A nanobody against a plant small ubiquitin-related modifier

We began with a nanobody of 123 residues, modelled with its CDR2 lying along a strand of the target, the small ubiquitin-related modifier (SUMO) of land plants. Every structure and every effect on binding here was computed, not measured.

The target sequence: MSATGNVGGGGPEEDKKPADQANHINLKVKGQDGNEVFFRIKRSTQMRKLMNAYCDRQSVDLNSIAFLFDGRRLRGEQTPDELEMEDGDEIDAMLHQTGGAE

The starting nanobody: DVQLVESGGGLVQPGGSLRLSCAASGFTIKYYIMGWFRQAPGKEREFIGGIDEDGDVTYYAVSVKGRFTISRDNSKNTLYLQMNSLRPEDTAVYYCAAWYTGGDSGRIIIMYWGQGTLVTVSS

Predicted starting complex, target first:
């Protein structure tokens, strides 16, 4: 017999935010030429997906573009959560010429 | 035979909406990244947007941001493009494409192309 004396409750507890409901963000990637690509991704999605999509638009190899957030170079396995990105954040895409990545 | 066949093109008034479909046969789309391109008369082909295998990521060119929405239904083996707030400059032949990423150092290589469907936006 369930407790019929429960007078306060509405339905099931819904106050918790599942990570999934709060975890989509919009990001803009800006090239040195002013080109922009608009993304919608989950905060748990690897940045490689964004990087690949951007490079397709630019017709360049992934390895020829440096992606920067707050001046830091992004790696493909990182996620928006790990980088503490928020909705509307901007990423700079820069064609690197060469130079050792040392 | 592997094919991508677009449908749903036609004549529409400015401000109107149109939904394109791209039906795949001979392969299952669930393993592929998919997207849409368009080519207006006398212009180069333009990438307008894409969607990953799971639908977790969609992305769009600025020219269609906020007006176009890409979706997929893997159970129907079909890709969709919802076009809203259409403008005369959206007039083009629209192409569906499917591809997969060539890994860390690879370029995205378009594996399959559709034959195109014409969209004309005119008053």
């Amino acid at each position: 017999m369930s407790a019929t004396g429960n007078v306060g409750g509405g339905g099931p507890e819904e106050d918790k935010k599942p990570a999934d409901q709060a975890n989509h963000i919009n990001l803009k990637v800006k090239g040195q030429d002013g080109n922009e690509v608009f993304f919608r991704i989950k905060r748990s999605t690897q940045m490689r997906k964004l990087m690949n999509a951007y490079c397709d638009r630019q017709s360049v190899d992934l390895n020829s573009i440096a992606f920067l957030f707050d001046g830091r170079r992004l790696r493909g396995e990182q996620t928006p959560d790990e980088l503490e990105m928020e909705d509307g954040d901007e990423i700079d895409a820069m064609l690197h010429q060469t130079g050792g990545a040392e | 035979d592997v094919q991508l066949v677009e449908s749903g093109g036609g004549l529409v008034q400015p401000g109107g909406s149109l939904r394109l479909s791209c039906a795949a046969s001979g392969f299952t789309i669930k393993y592929y990244i998919m997207g849409w391109f368009r080519q207006a008369p006398g212009k180069e082909r333009e990438f307008i947007g894409g969607i990953d295998e799971d639908g977790d990521v969609t992305y769009y060119a600025v020219s269609v941001k906020g007006r176009f929405t890409i979706s997929r239904d893997n159970s129907k083996n079909t890709l969709y493009l919802q076009m809203n707030s259409l403008r005369p400059e959206d007039t083009a032949v629209y192409y569906c494409a499917a591809w997969y990423t060539g890994g860390d150092s690879g370029r995205i290589i378009i594996m399959y192309w559709g034959q195109g469907t014409l969209v004309t936006v005119s008053s």

Numbering runs sequentially along each chain, not by an antibody scheme. The binder's Thr58 and Tyr60 made backbone hydrogen bonds with target Arg40 and Phe38, and its Lys65 rested on that phenylalanine. Binder Val57 lay against target Phe39, Ile41 and Lys49, and binder Tyr59 against target Val37, Phe39 and Ala53. Salt bridges joined binder Asp52 and Asp56 to target Lys49 and Lys42, respectively. From CDR3, Ile108 touched the target's own Asp56, on a helix.

The first candidate, I108R, was predicted to bind better. Isoleucine had offered only hydrocarbon to target Asp56, whereas arginine formed a salt bridge with it, and the nanobody shifted on the target. Giving that acid a positive partner probably explained the gain. This became the working design.

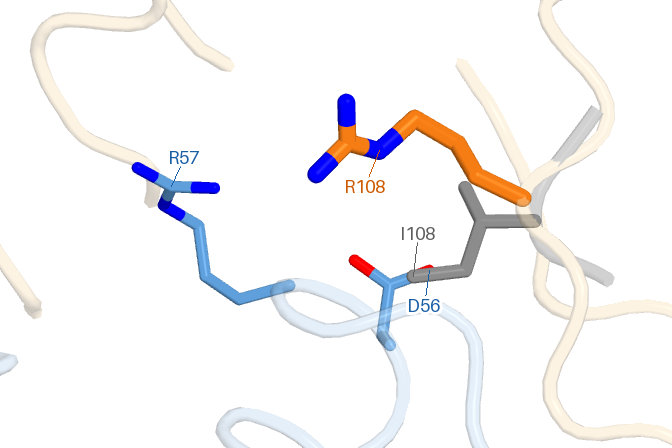
I108R near target Asp56 and Arg57, with the old binder laid onto the new pose, the old side chain gray, the new one orange and target residues blue. These views use one predicted model apiece and draw its polar contacts as dashes; only those that persist from model to model count as bonds in the text.

W99D, also in CDR3, left predicted binding about the same. Tryptophan's hydrogen bond to target Asp56 gave way to two negative charges close together. The pose moved, and binder Thr101 lost its hydrogen bond to that aspartate while Arg108 settled against it, perhaps offsetting the losses. The working design stayed as it was.

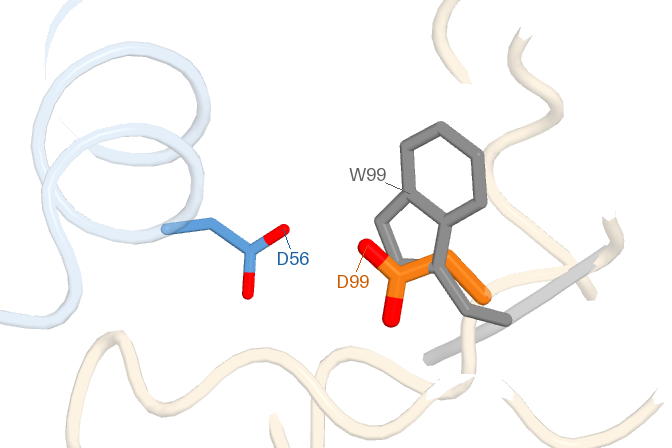
W99D beside target Asp56.

The CDR3 combination W99D/Y100K/I110E was computed to be strongly favorable. The pose shifted again, with binder Asp99 near the like charge of target Asp56, while positions 100 and 110 had no lasting contact before or after. These contacts did not explain the gain, and no single mutation could claim it. All three entered the working design.

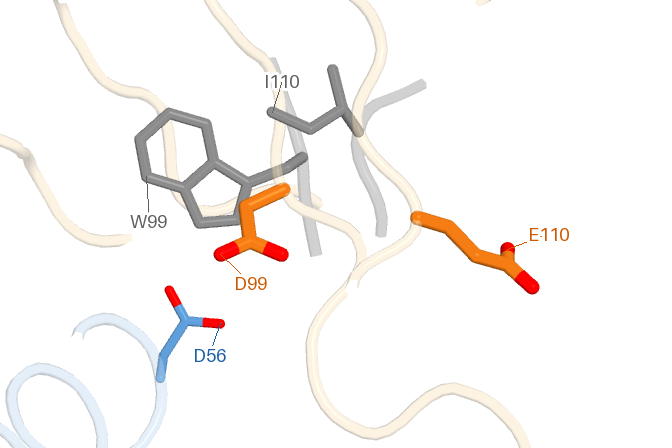
W99D and I110E, shown with target Asp56.

With Y59M in CDR2, the nanobody was less likely to bind, by the model. Methionine still reached target Phe39 and Ala53, but exchanged Val37 for Arg57. A flexible chain presumably covered this hydrophobic patch less well than a broad ring. Tyr59 was kept.

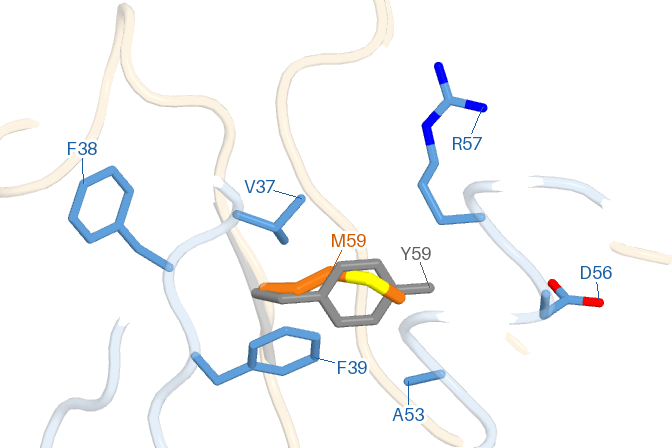
Y59M among target Val37, Phe39, Ala53 and Arg57.

D54K, in the same loop, was predicted to bind much worse. In the working design, binder Asp54 formed a salt bridge with target Lys49, and the substituted lysine found no steady partner. Reversing the charge likely turned attraction into repulsion, and the aspartate stayed.

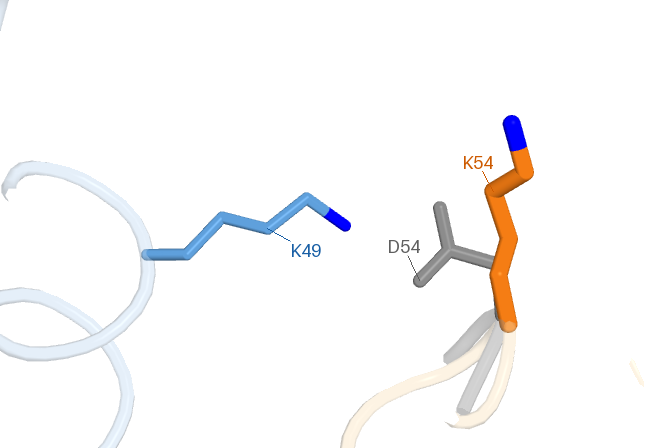
D54K near target Lys49.

I33A/D99W/I109L was computed to be roughly neutral and was not adopted. Alanine in CDR1 gave up Ile33's contact with target Asp56. In CDR3, tryptophan removed the like charge but only grazed that aspartate, and Leu109 lost the faint touch that isoleucine had made. Either these contacts mattered little, or losses and relief cancelled.

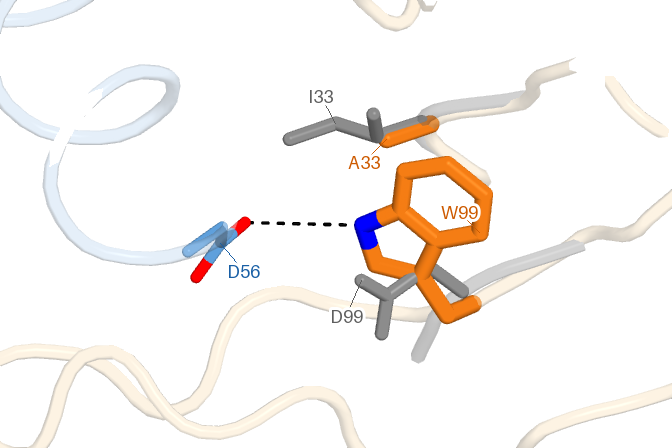
D99W and I33A near target Asp56, with the old binder laid onto the new pose.

V57G/Y59N/R107Y made the nanobody far less likely to bind, by the model, and was set aside. No reliable placement on the target emerged. The mutations removed both CDR2 side chains that had covered target Phe39, along with a CDR3 arginine that had formed a salt bridge with target Asp61. Any of these losses could have contributed.

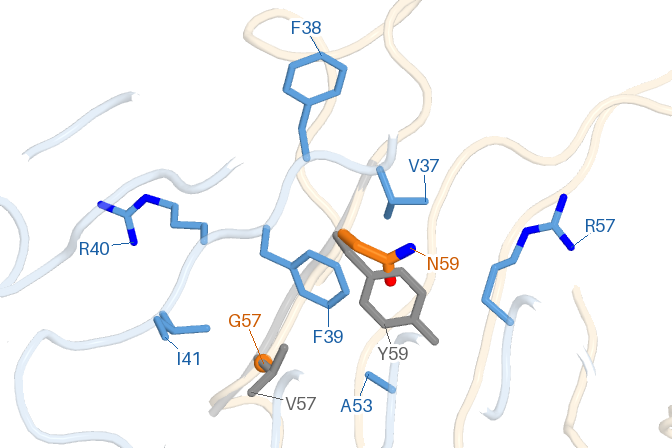
Y59N and V57G laid onto the earlier design's pose, near target Val37, Phe39, Ile41 and Ala53.

V57A on its own was computed to be strongly unfavorable, and the binding pose became uncertain. Valine had fitted against target Phe39, Ile41 and Lys49, where strand met helix. Alanine has just two fewer carbons, which suggested that filling this space mattered a great deal. Val57 remained.

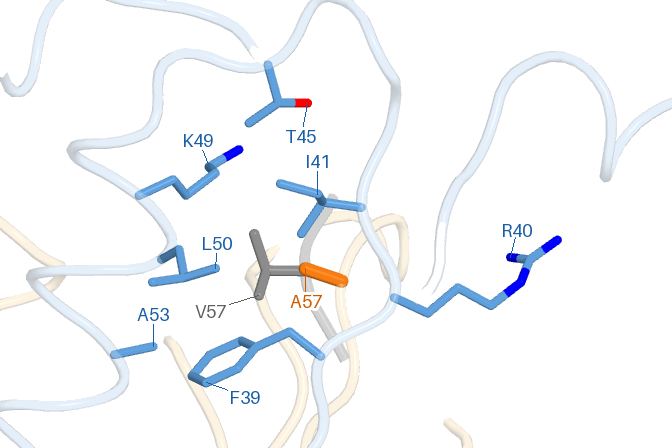
V57A facing target Phe39, Ile41 and Lys49.

The next candidate, D99Y, was predicted to bind far worse and was dropped. Tyrosine removed the negative charge beside target Asp56 and only brushed that residue. Charge alone would have suggested an improvement, and bulky tryptophan had been tolerated here, so the contacts left the result unexplained.

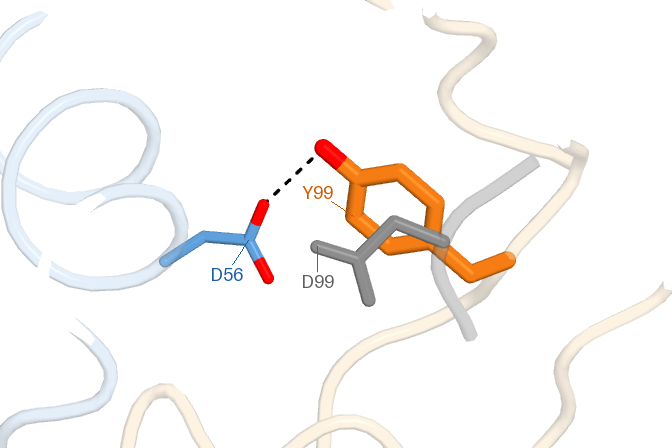
D99Y beside target Asp56.

For T58N/Y59E/I109P, the computed effect was strongly unfavorable, with no dependable pose, and nothing was carried forward. Binder Thr58 had paired its backbone with target Arg40, Tyr59 had covered the hydrophobic patch, and Ile109 had skimmed target Asp56. A charge on that patch or a proline constraining CDR3 could each have been costly, but their effects could not be separated.

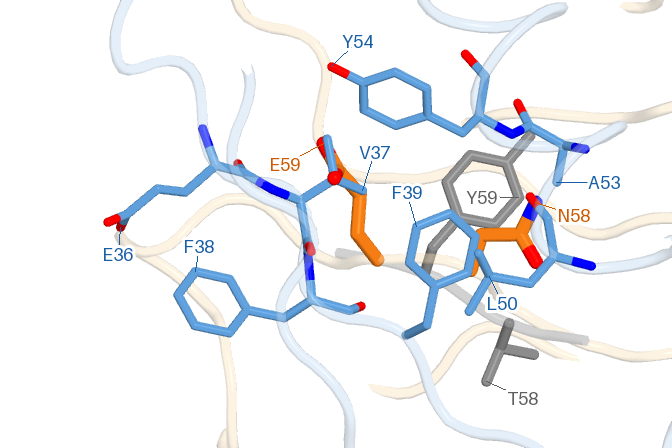
Y59E and T58N laid onto the earlier design's pose, near target Val37, Phe38, Phe39 and Ala53.

V57N was much less likely to bind, by the model, which could not place it with confidence. Asparagine is close to valine in size, but brings a polar amide where valine had met target Phe39 and Ile41. Together with alanine, it suggested that the site needed both bulk and hydrophobicity. Valine was retained.

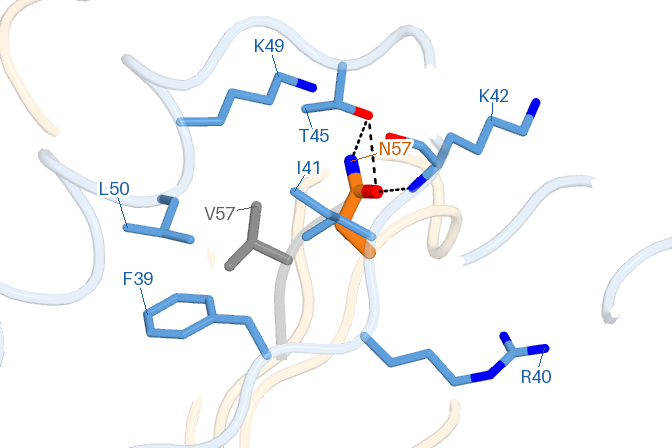
V57N facing target Phe39, Ile41 and Lys49.

D52N, in CDR2, was computed to be favorable. Binder Asp52 had by now drifted from its original salt bridge to a glancing contact with target Lys49, and neutral asparagine touched it just as lightly. The new interactions appeared in CDR3, where Ser105 gained a backbone hydrogen bond with target Leu62 and Arg108 gained a hydrogen bond to the backbone of target Asp56. The benefit therefore seemed indirect, perhaps through how the loops settled. Asn52 joined the working design.

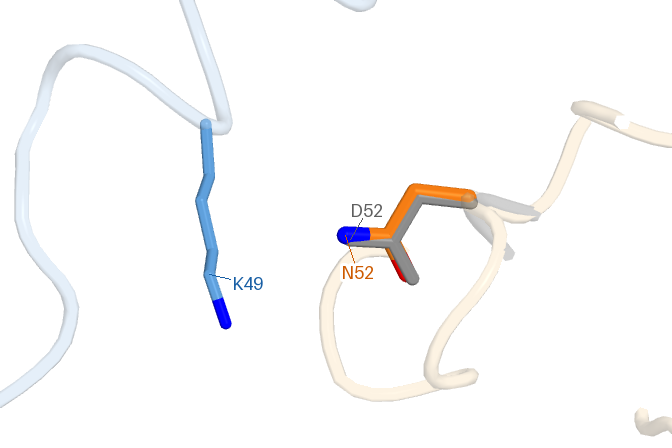
D52N near target Lys49.

S105T was predicted to bind about equally well. Threonine kept the hydrogen bond with target Leu62, and since that bond ran between backbones, an extra methyl group plausibly made little difference. The working design kept serine.

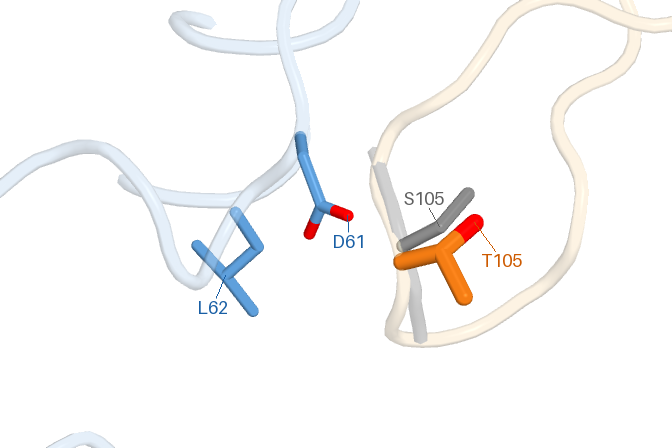
S105T beside target Asp61 and Leu62.

The CDR2 candidate D54E/D56S/Y59E was predicted to bind much worse and was discarded. Binder Glu54 preserved a salt bridge with target Lys49, but Ser56 lost the one that binder Asp56 had been making to the same lysine, leaving only light contacts. Glu59 gained a salt bridge with target Arg57 while losing Ala53, and the bond from binder Ser105 to target Leu62 disappeared. The new charge pair apparently could not cover the combined losses.

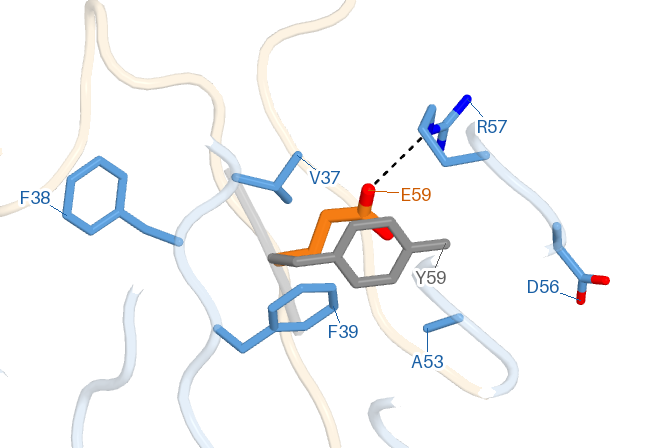
Y59E among target Val37, Phe39, Ala53 and Arg57.

Y59V was computed to be strongly unfavorable, and no trustworthy pose was found. Valine is hydrophobic, but was probably too short to span target Val37, Phe39 and Ala53 as tyrosine had. The longer methionine had been less costly, in keeping with that reading. Tyr59 stayed.

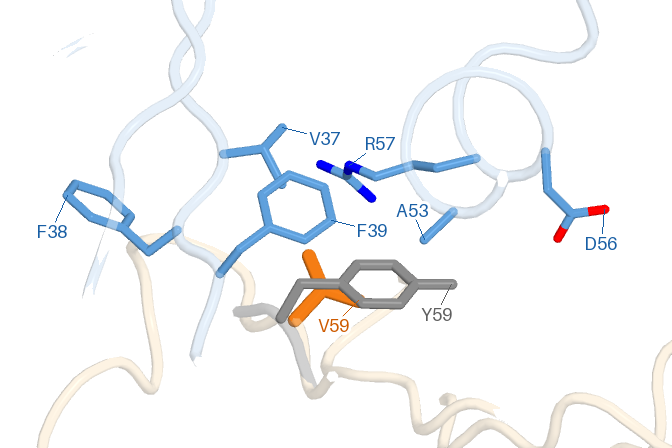
Y59V facing target Val37, Phe39 and Ala53.

D99Y, now in the design carrying Asn52, was less likely to bind, by the model. Binder Asp99 had lain against target Asp56 despite their like charges, whereas tyrosine made no steady contact. Binder Ser105 also lost its bond with target Leu62, hinting at a wider disturbance of CDR3. The mutation was not kept.

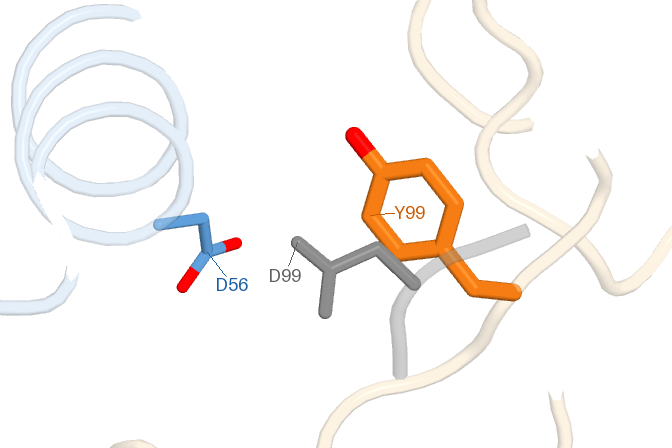
D99Y shown with target Asp56.

With Y59H/S105F/G106L, predicted binding was far worse, and the working design stood. Histidine held on to target Val37 and Phe39 but traded Ala53 for Arg57. In CDR3, Phe105 leaned on target Val60 and Asp61 in place of the backbone bond with Leu62, and Leu106 lost glycine's backbone bond with target Asp56. Bulky residues may have kept the loop's backbone away, though the histidine could have shared the blame.

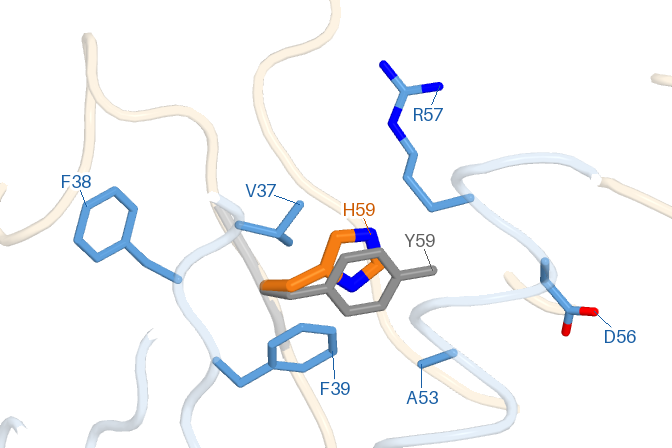
Y59H among target Val37, Phe39, Ala53 and Arg57.

T28S/T58A/M111D was computed to be unfavorable and was left behind. Binder Ala58 kept the backbone bond with target Arg40, and neither position 28 in CDR1 nor 111 in CDR3 had a steady contact before or after. Elsewhere, binder Tyr59 picked up target Arg57, while Ser105 and Arg108 lost their hydrogen bonds to the backbones of target Leu62 and Asp56. The cost seemed indirect and could not be assigned to one mutation.

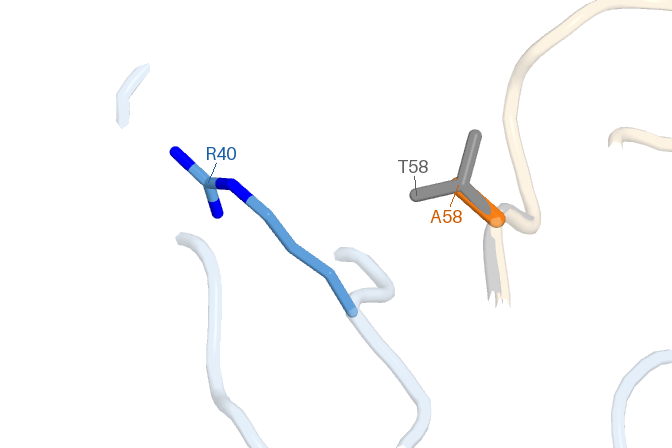
T58A beside target Arg40.

I33L/Y59D/G106L was much less likely to bind, by the model, and was not adopted. Binder Asp59 formed a salt bridge with target Arg57 and still met Phe39, but let go of Val37 and Ala53. Leu33 and Leu106 only grazed target Asp56, where there had been packing and a backbone bond. Binder Thr101 lost contact with that aspartate too, and Ser105 lost its bond with target Leu62. The interface appeared to have loosened at both strand and helix.

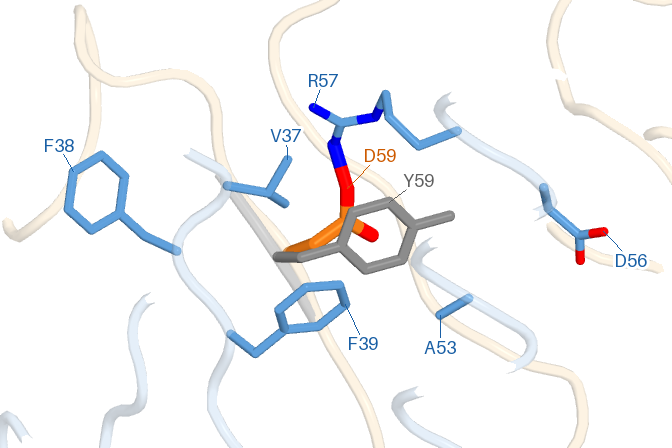
Y59D among target Val37, Phe39, Ala53 and Arg57.

The best design overall carried D52N/W99D/Y100K/I108R/I110E. It was predicted to bind far better than the starting nanobody, with a confidently modelled interface.

Its sequence: DVQLVESGGGLVQPGGSLRLSCAASGFTIKYYIMGWFRQAPGKEREFIGGINEDGDVTYYAVSVKGRFTISRDNSKNTLYLQMNSLRPEDTAVYYCAADKTGGDSGRRIEMYWGQGTLVTVSS

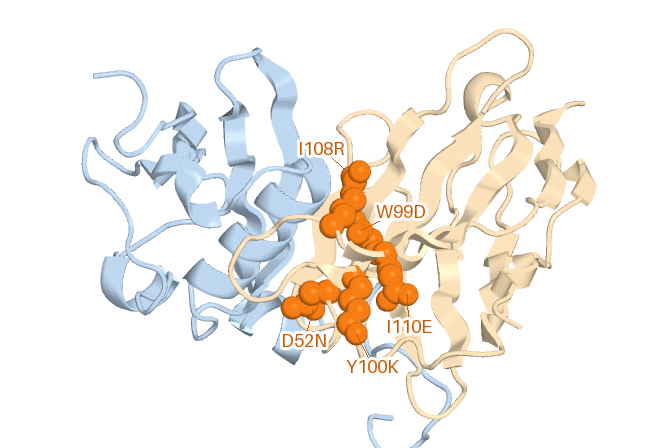
The whole final complex, with the target pale blue, the binder pale orange and the side chains that differ from the start as orange spheres.

So what did this target want from a binder? The predictions favored a backbone paired with target Phe38 and Arg40 through binder positions 60 and 58, with Val57 and Tyr59 covering the hydrophobic surface around target Phe39. Position 57 did best with a branched, nonpolar side chain, and position 59 with tyrosine's large ring. They also favored acids at binder positions 54 and 56, facing target Lys49, but neutral asparagine at 52.

In CDR3, the predictions favored arginine at 108 near target Asp56, and small residues at 105 and 106 whose backbones could bond with target Leu62 and Asp56. Binder Asp99, Lys100 and Glu110 were favored as a set, for reasons the contacts did not reveal. The changes to avoid, by the model, were smaller or more polar residues at 57 and 59, lysine at 54 and tyrosine at 99. No candidate that exchanged the ring at 59 for a salt bridge with target Arg57 was predicted to come out ahead.